# Fitting a nanobody to the helices of a high mobility group protein

The starting design is a 113-residue nanobody that sits against the helical part of a high mobility group protein from Plasmodiidae, the malaria parasite family. All the structures and binding effects here come from computer prediction, not laboratory measurement.

Target: MYIYYILSSVLYMSSYIFYEFVSKQIDKMATKTQKKVIKKQNKKKKKDPLAPKRALSAYMFYVKDKRLEIIQERPELAKEVAQVGKLIGEAWGQLTPAQKAPYEKKAELDKVRYSKEIEEYRKTKE

Starting nanobody: DVQLQASGGGSVQAGGSLRLSCVASQNIFKFFFMGWYRQVPGSQRERVALIDSSGASYAGSVEGRFTISRDNAKNSIYLQMNNLKPEDSAVYYCRALGPLNYWGQGTQVTVSS

Modelled complex:
């Protein structure tokens, strides 16, 4: 559930519609009663639009690339979000550590990006 | 590591036929799809045909003339090209999309009028 917010800003661009759609469906389903009050309190833990995007994992970089490759050739699969996601997850599990290494490098660089951006962001809040 | 070896290109007159073959170095049932792409100098590589477990699809310019097929036992895909036209002249590339993205070397197809 919370995982769809963890997926990266770069992954967001390719799976952005996927996670935005899922997020909207969850909001529709959880619309009533005492839960609304509790969720409003949790949503007050805020998202400043100026806050930097969280760092992406190696898996999230892989999902972005693989989804783009699949949808580029099979655009009808754009609507099959769960099916495509499952296939990509299985494919990630088949990679060797050496084959994962370029994505681990992207993730490490993104941790550095986030660390710098969050430090600068915190200075603007002083 | 996957290697793809494409073959079967050559020169034919318009209206002729060729059959391209692509052999993979490992089992092809694991791929999301395999396919054929072609490129003329100065243009981007374009998709010609794709095949996966649910079937085959074709670019409109080749539909009805080209047939992609798969033989899992031989780890191969094929492209039967019938009624060839000069505009079909290109380098043809085999592709497999699986956990990684794999391309074969090219095989030249030349169709003369």
């Amino acid at each position: 559930m919370y995982i769809y917010y963890i997926l990266s800003s770069v992954l967001y661009m390719s799976s952005y519609i996927f996670y935005e759609f899922v997020s909207k469906q969850i909001d529709k389903m959880a619309t009533k009663t005492q839960k609304k009050v509790i969720k409003k309190q949790n949503k007050k833990k805020k998202k400043d639009p100026l806050a930097p995007k969280r760092a992406l994992s190696a898996y999230m970089f892989y999902v972005k690339d693989k989804r783009l490759e699949i949808i580029q050739e099979r655009p009808e699969l754009a609507k099959e979000v769960a099916q495509v996601g499952k296939l990509i997850g299985e494919a990630w599990g088949q990679l060797t550590p050496a084959q994962k290494a370029p994505y681990e490098k992207k993730a490490e660089l993104d941790k550095v990006r986030y660390s710098k951006e969050i430090e600068e962001y915190r200075k603007t809040k002083e | 590591d996957v290697q793809l070896q494409a073959s079967g290109g050559g020169s034919v007159q318009a209206g002729g036929s060729l059959r391209l073959s692509c052999v993979a170095s490992q089992n092809i049932f694991k791929f999301f799809f395999m396919g054929w792409y072609r490129q003329v100098p100065g243009s981007q590589r374009e998709r010609v045909a794709l095949i996966d477990s649910s079937g085959a699809s074709y670019a409109g310019s080749v539909e009805g003339r080209f047939t992609i097929s798969r033989d899992n036992a031989k780890n191969s895909i094929y492209l039967q090209m019938n009624n060839l036209k000069p505009e079909d002249s290109a380098v043809y590339y085999c592709r497999a999309l699986g956990p990684l993205n794999y391309w074969g070397q090219g095989t030249q197809v030349t169709v003369s009028s």

Numbering runs sequentially along each chain, with no antibody scheme. The binder's CDR1 loop lays F32 across target K66, I70 and L87. Its framework residues Y37 and R47 join R95 of CDR3 around target E73, while D52 of CDR2 forms a salt bridge with target R74. The rest of CDR3 reaches from target K66 and E69 toward L95 and Q99.

Each candidate mutates the baseline, the best binder so far, and is compared with it.

## CDR1 and the edge of CDR2

Suppose F32->V were present. Would the nanobody be predicted to bind more poorly?

Result: Yes, more poorly. The binder's phenylalanine spans target K66, I70 and L87, whereas valine reaches only I70. In this pose, the shorter side chain probably leaves greasy surface uncovered. The baseline keeps F32.

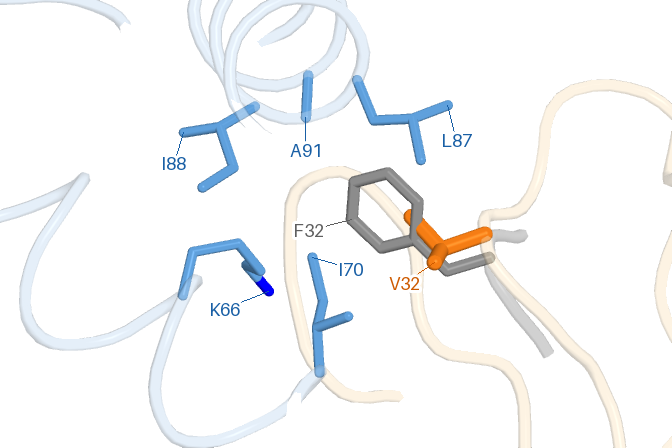
F32->V near target K66, I70 and L87, with the old side chain in gray, the new one in orange and target residues in blue. The close-ups each come from a single predicted structure, whose polar contacts are dashed; only those that persist from model to model count as bonds in the text.

Which direction does predicted binding move with S54->E?

Result: Nowhere; it stays about flat. The binder's serine only grazes target R74. Glutamate could in principle pair with that arginine, but it finds no lasting partner, so the baseline stands.

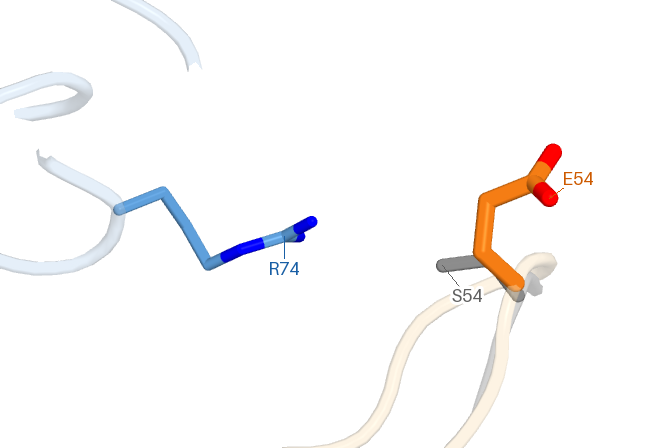
S54->E beside target R74.

## The CDR3 loop

True or false: with P99->I, the modelled binder no longer binds as well as the baseline.

Result: True, it binds less well in the model. The binder's P99 makes backbone hydrogen bonds to target Y62 and K66 and rests against A91, Q94 and L95. With isoleucine, the model cannot place the binder reliably, leaving no new contacts to explain the loss. Proline stays.

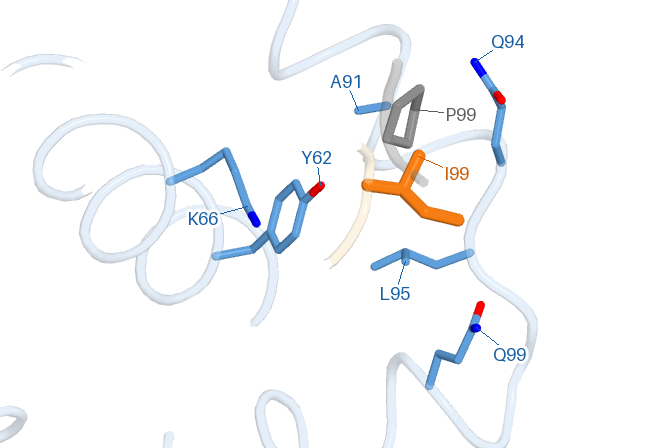
P99->I near target Y62, K66, A91, Q94 and L95.

Which way is L97->H predicted to shift affinity?

Result: Downward; affinity likely drops. Like the binder's leucine, histidine lies against target E69 and I70, and it adds a hydrogen bond to E69. That bond may not repay the cost of pulling a polar ring out of water. The baseline keeps leucine.

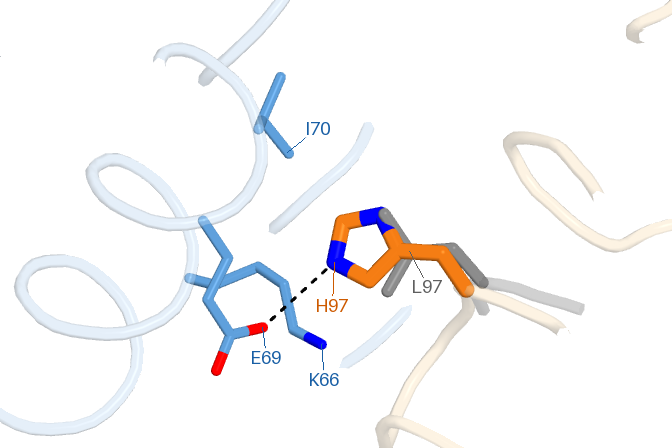
L97->H beside target K66, E69 and I70.

Does the L100->M variant retain, exceed or fall short of the baseline's computed binding?

Result: It retains it. Both hydrophobic side chains nestle against target L95 and Q99, and the binder's F32 picks up a contact with target I88. The swap seems tolerated, but is not carried forward.

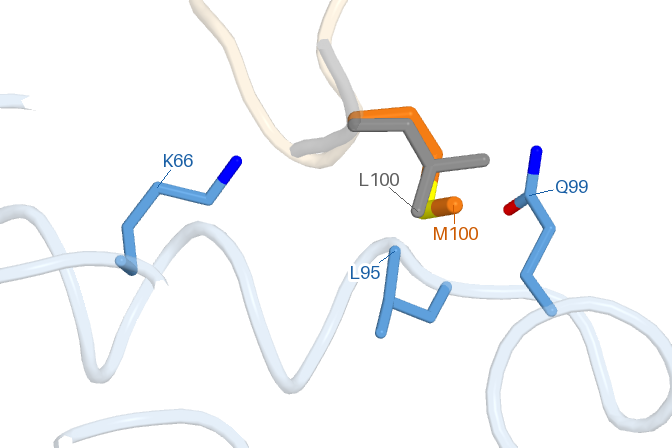
L100->M near target L95 and Q99.

## CDR2 and target R74

Does D52->G make the modelled association less stable?

Result: Yes, it is predicted to be less stable. Glycine cannot make the binder's salt bridge to target R74. The pose moves, and G52 merely brushes the target's L50. The charge pair probably helps hold the nanobody in place, and D52 stays.

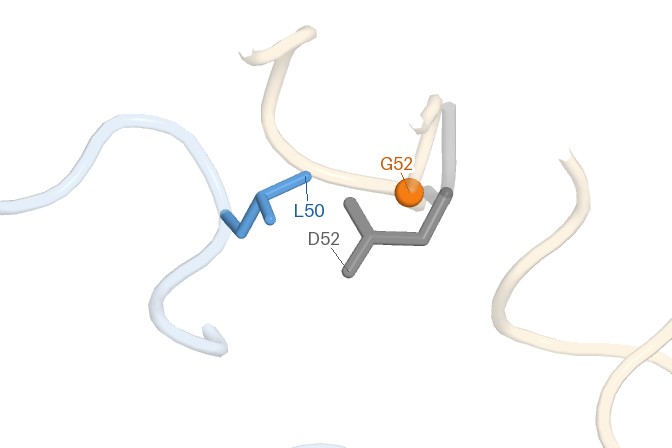
D52->G near target L50, with the old binder laid onto the new pose.

## Across the three loops

Suppose F32->E/G98->P/L100->P were present. Would we expect a poorer binder?

Result: Yes, a far poorer one in the model, with no reliable placement. Glutamate puts a charge where the binder's F32 covered target I70 and L87. Proline lacks a backbone NH and restricts the loop, which could upset G98's hydrogen bond to target K66 and L100's fit against target L95. The blame cannot be divided, and none is kept.

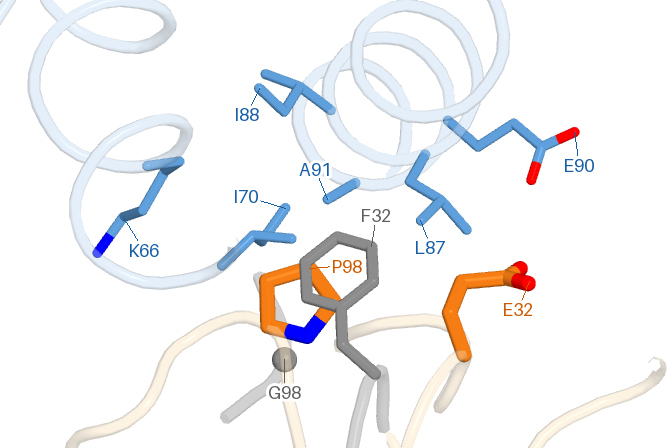
F32->E and G98->P near target K66, I70, L87 and A91.

Which direction does computed binding move with L97->N/G98->V/N101->S?

Result: Downward. The binder's N97 trades leucine's packing for hydrogen bonds to target K66 and E69. V98 leans on target I70 and L87 but gives up glycine's backbone bond to K66, while position 101 remains peripheral. Elsewhere, binder F32 loses target I70, R47 loses its salt bridge to target E73, and P99 leaves target Q94. The new contacts apparently do not cover these losses, so the baseline holds.

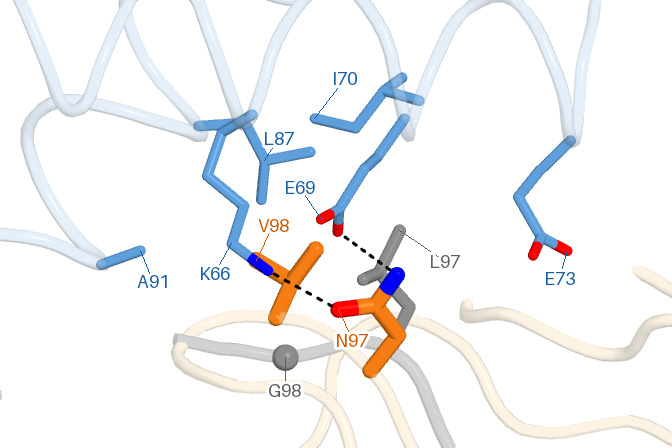
L97->N and G98->V near target K66, E69, I70 and L87.

True or false: with F32->V/S54->T/P99->N, predicted binding falls below the baseline's.

Result: False; it is predicted to bind better, and this candidate becomes the baseline. The nanobody settles into a different pose. Its V32 touches target K66 and I70, and T54 hydrogen bonds to target Q83. N99 makes backbone bonds to target K66 and Y103 while resting on L95 and Q99.

CDR1 also gains ground: binder Q26 hydrogen bonds to target Q99, and F29 and K30 meet target Q94. In exchange, binder F33 loses its contact with target E73, R47 its salt bridge there, and L97 its contact with target I70. No single mutation can take the credit. Since F32->V was unfavorable alone, its effect probably depends on the accompanying changes.

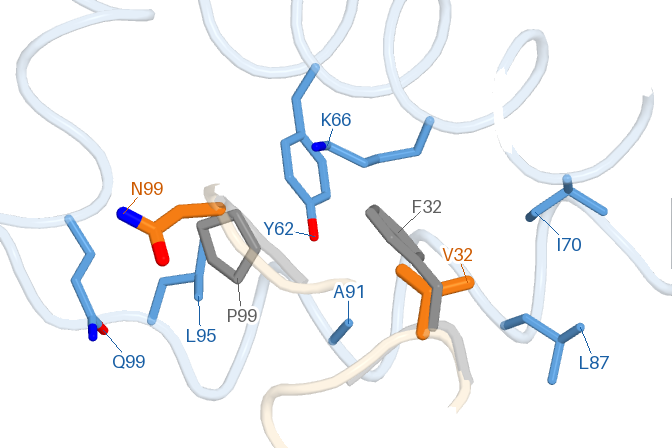
P99->N and F32->V near target K66, I70, L95 and Q99, with the old binder laid onto the new pose.

## CDR1 and the target glutamines

Predict the direction in which K30->R/V32->F/T54->S shifts affinity.

Result: Downward; affinity is predicted to drop. The binder's K30 lies against target Q94 and Q99 and hydrogen bonds to Q99, but arginine only skims Q94. Phenylalanine at 32 adds target L87 and I88, and S54 bonds to target R74 in place of Q83. The pose moves again, and binder Q26 and F29 lose the two target glutamines. Extra hydrophobic contact may not make up for that, and the baseline is unchanged.

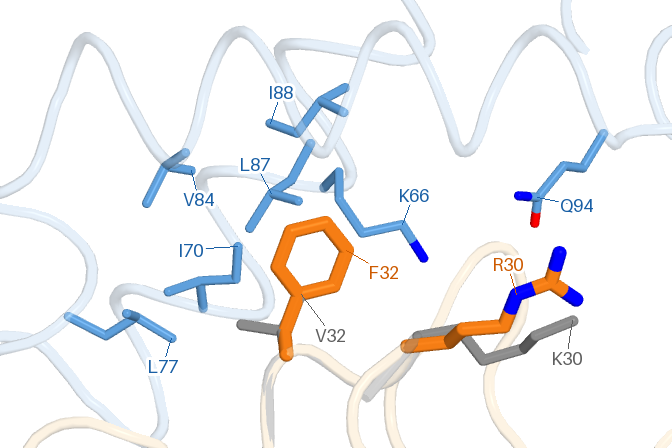
V32->F and K30->R near target I70, L87, I88 and Q94, with the old binder laid onto the new pose.

Is the K30->Q variant expected to retain, exceed or fall short of the baseline's binding?

Result: It is predicted to exceed it, and becomes the new baseline. The binder's glutamine keeps lysine's contact with target Q94 and its hydrogen bond to Q99, though it no longer packs against Q99. The contacts alone do not explain the gain. Perhaps a neutral amide is easier than a charge to tuck between two uncharged glutamines.

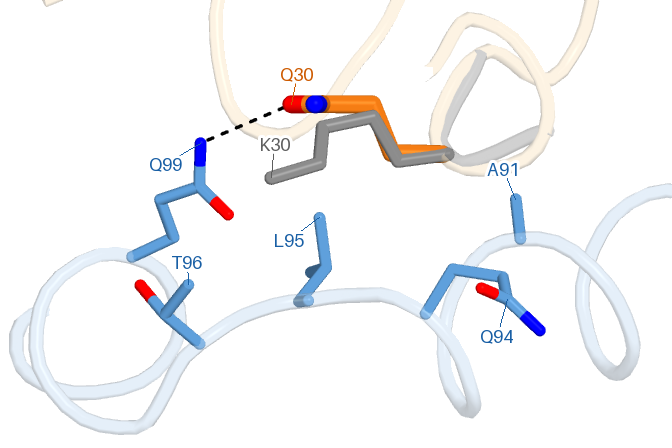
K30->Q near target Q94, L95 and Q99.

## Position 99 and the surface around target R74

Does F29->Y/F33->E/N99->D make the computed association less stable?

Result: Yes, it is predicted to be less stable. The binder's Y29 still meets target Q94, and D99 preserves asparagine's contacts. E33 swaps packing on target I70 for a salt bridge to R74. Meanwhile, binder V32 moves from target K66 toward I88 and A91, S57 leaves target R74, and R95 loses its salt bridge to target E73. The new charge pair may come at the expense of existing contacts. None of the three is kept.

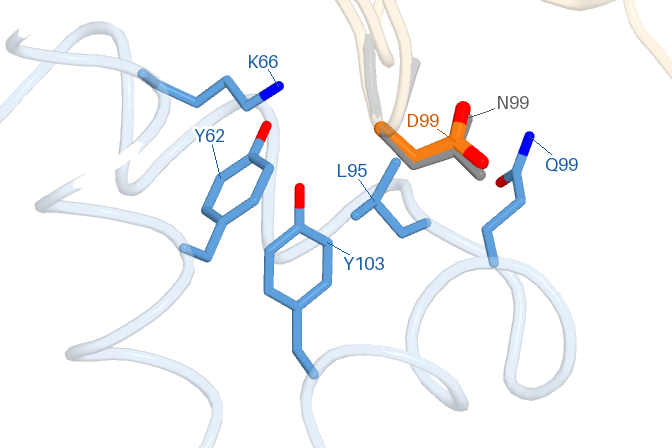
N99->D near target Y62, K66, L95, Q99 and Y103.

Suppose D52->N/S57->A/N99->K were present. Would the model give a poorer binder?

Result: Yes, a far poorer one by prediction, and its position is uncertain. The binder loses the charge that pairs D52 with target R74, along with the hydroxyl of S57, which sits against the same arginine. K99 brings a positive charge to a position beside target K66. Each is a plausible contributor, and the baseline stays.

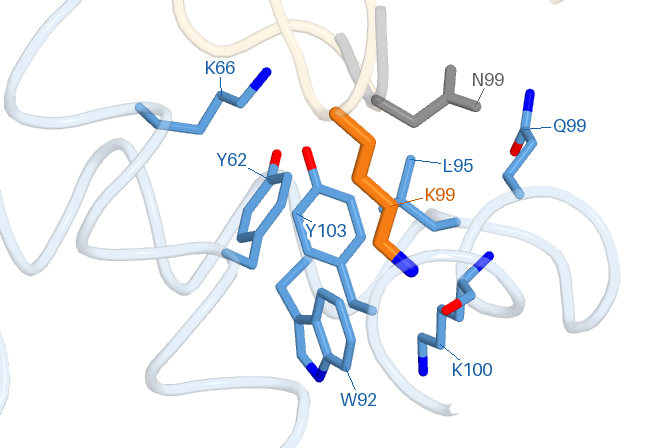
N99->K near target K66, L95, Q99 and Y103, with the variant laid onto the earlier design's pose.

Which direction does modelled binding move with F33->L/S57->R/N99->V?

Result: Downward. The binder's L33 contacts target E73 instead of I70. R57 makes a salt bridge to target E76 but also sits close to the positive R74. V99 keeps the packing and the backbone bond to target K66, yet loses the bond to Y103. Binder Q30 also leaves target Q94, and R95 loses target E69. With so much changing, the cause is unclear, and the set is dropped.

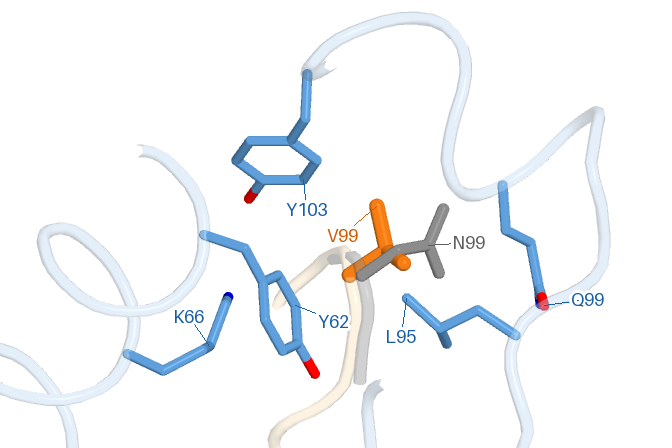
N99->V near target K66, L95, Q99 and Y103.

True or false: with S57->R alone, predicted binding is weaker than the baseline's.

Result: True, it is predicted to be weaker. Both serine and arginine rest against target R74, but arginine puts two positive charges side by side. Repulsion is the likely cost, and a new contact between binder F33 and target E73 does not offset it. Serine stays.

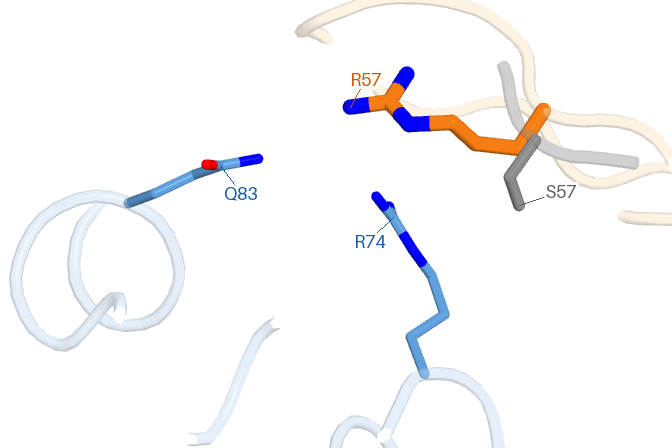
S57->R near target R74 and Q83.

## The loops around target K66

Which way is F31->W/L97->A/N99->S predicted to shift affinity?

Result: Sharply downward, with no trustworthy modelled pose. Tryptophan adds bulk where the binder's F31 hardly reaches target A91. Alanine removes most of the side chain with which L97 covers target K66 and E69, and serine shortens the residue facing target L95 and Q99. Lost CDR3 packing could matter, but the effects cannot be separated. The baseline stands.

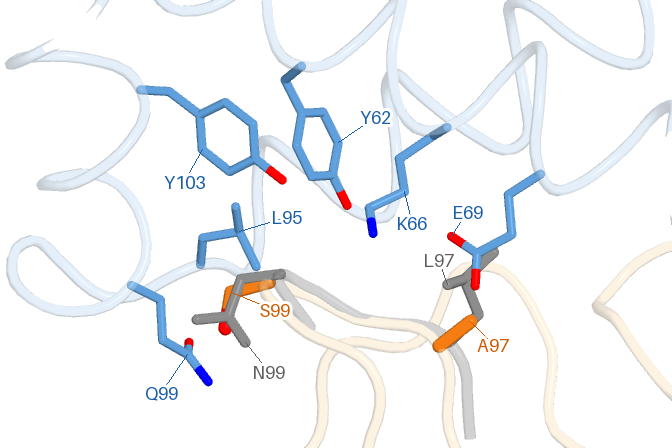
N99->S and L97->A near target K66, E69, L95 and Q99.

Does the G98->L variant retain, exceed or fall short of the baseline's predicted binding?

Result: It falls far short in the model. The binder's leucine presses against target E69 and I70, but glycine's backbone bond to K66 disappears. The pose moves, and although binder F33 and L97 find new contacts, Q26 loses target Q99, and N27 and Q30 lose their contacts with target Q94. The loop probably needs glycine's small size or flexibility to lie this close, so glycine stays.

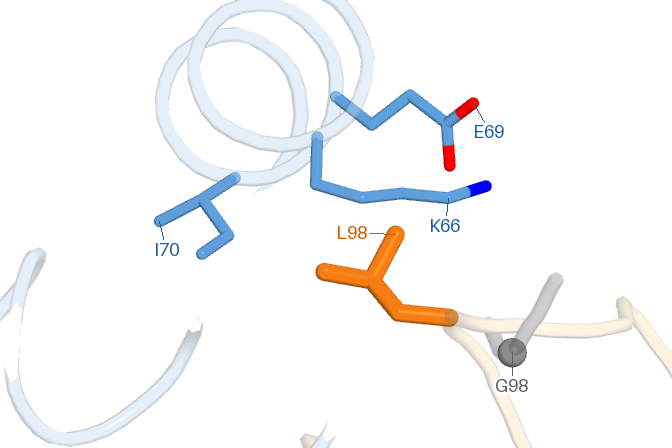
G98->L near target K66, E69 and I70.

## What this target wants

The best design is the K30->Q candidate, which carries K30->Q/F32->V/S54->T/P99->N relative to the start. It is predicted to bind far better than the starting nanobody, and its interface is modelled with confidence.

Best design: DVQLQASGGGSVQAGGSLRLSCVASQNIFQFVFMGWYRQVPGSQRERVALIDSTGASYAGSVEGRFTISRDNAKNSIYLQMNNLKPEDSAVYYCRALGNLNYWGQGTQVTVSS

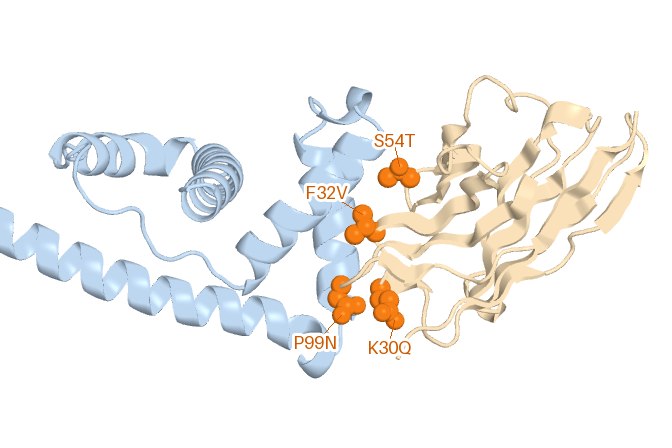
The whole final complex, with the target in pale blue, the binder in pale orange and side chains that differ from the start as orange spheres.

The predictions favor a CDR3 whose backbone lies close to the target. Binder G98 and N99 bond to target K66, with N99 also reaching Y103. Beside them, hydrophobic L97 covers target K66 and E69, and R95 pairs with target E69 and E73, helped by hydrogen bonds from binder N101 and Y37. Every candidate that replaced G98 or L97 fared worse in the model.

In CDR1, the favored design offers neutral amides at 26, 27 and 30 to target Q94 and Q99, and hydrophobic V32 and F33 to target I70. Valine at 32 was favored only in combination, as part of the set with T54 and N99.

In CDR2, the predictions favor an acid at 52 and a small, uncharged residue at 57, both facing target R74. The hydroxyl-bearing S53 and T54 hydrogen bond to target E90 and Q83.

They argue against bulk at binder position 98, a positive charge beside target R74, and new contacts that cost the binder its backbone bonds to target K66 or its hold on the two target glutamines.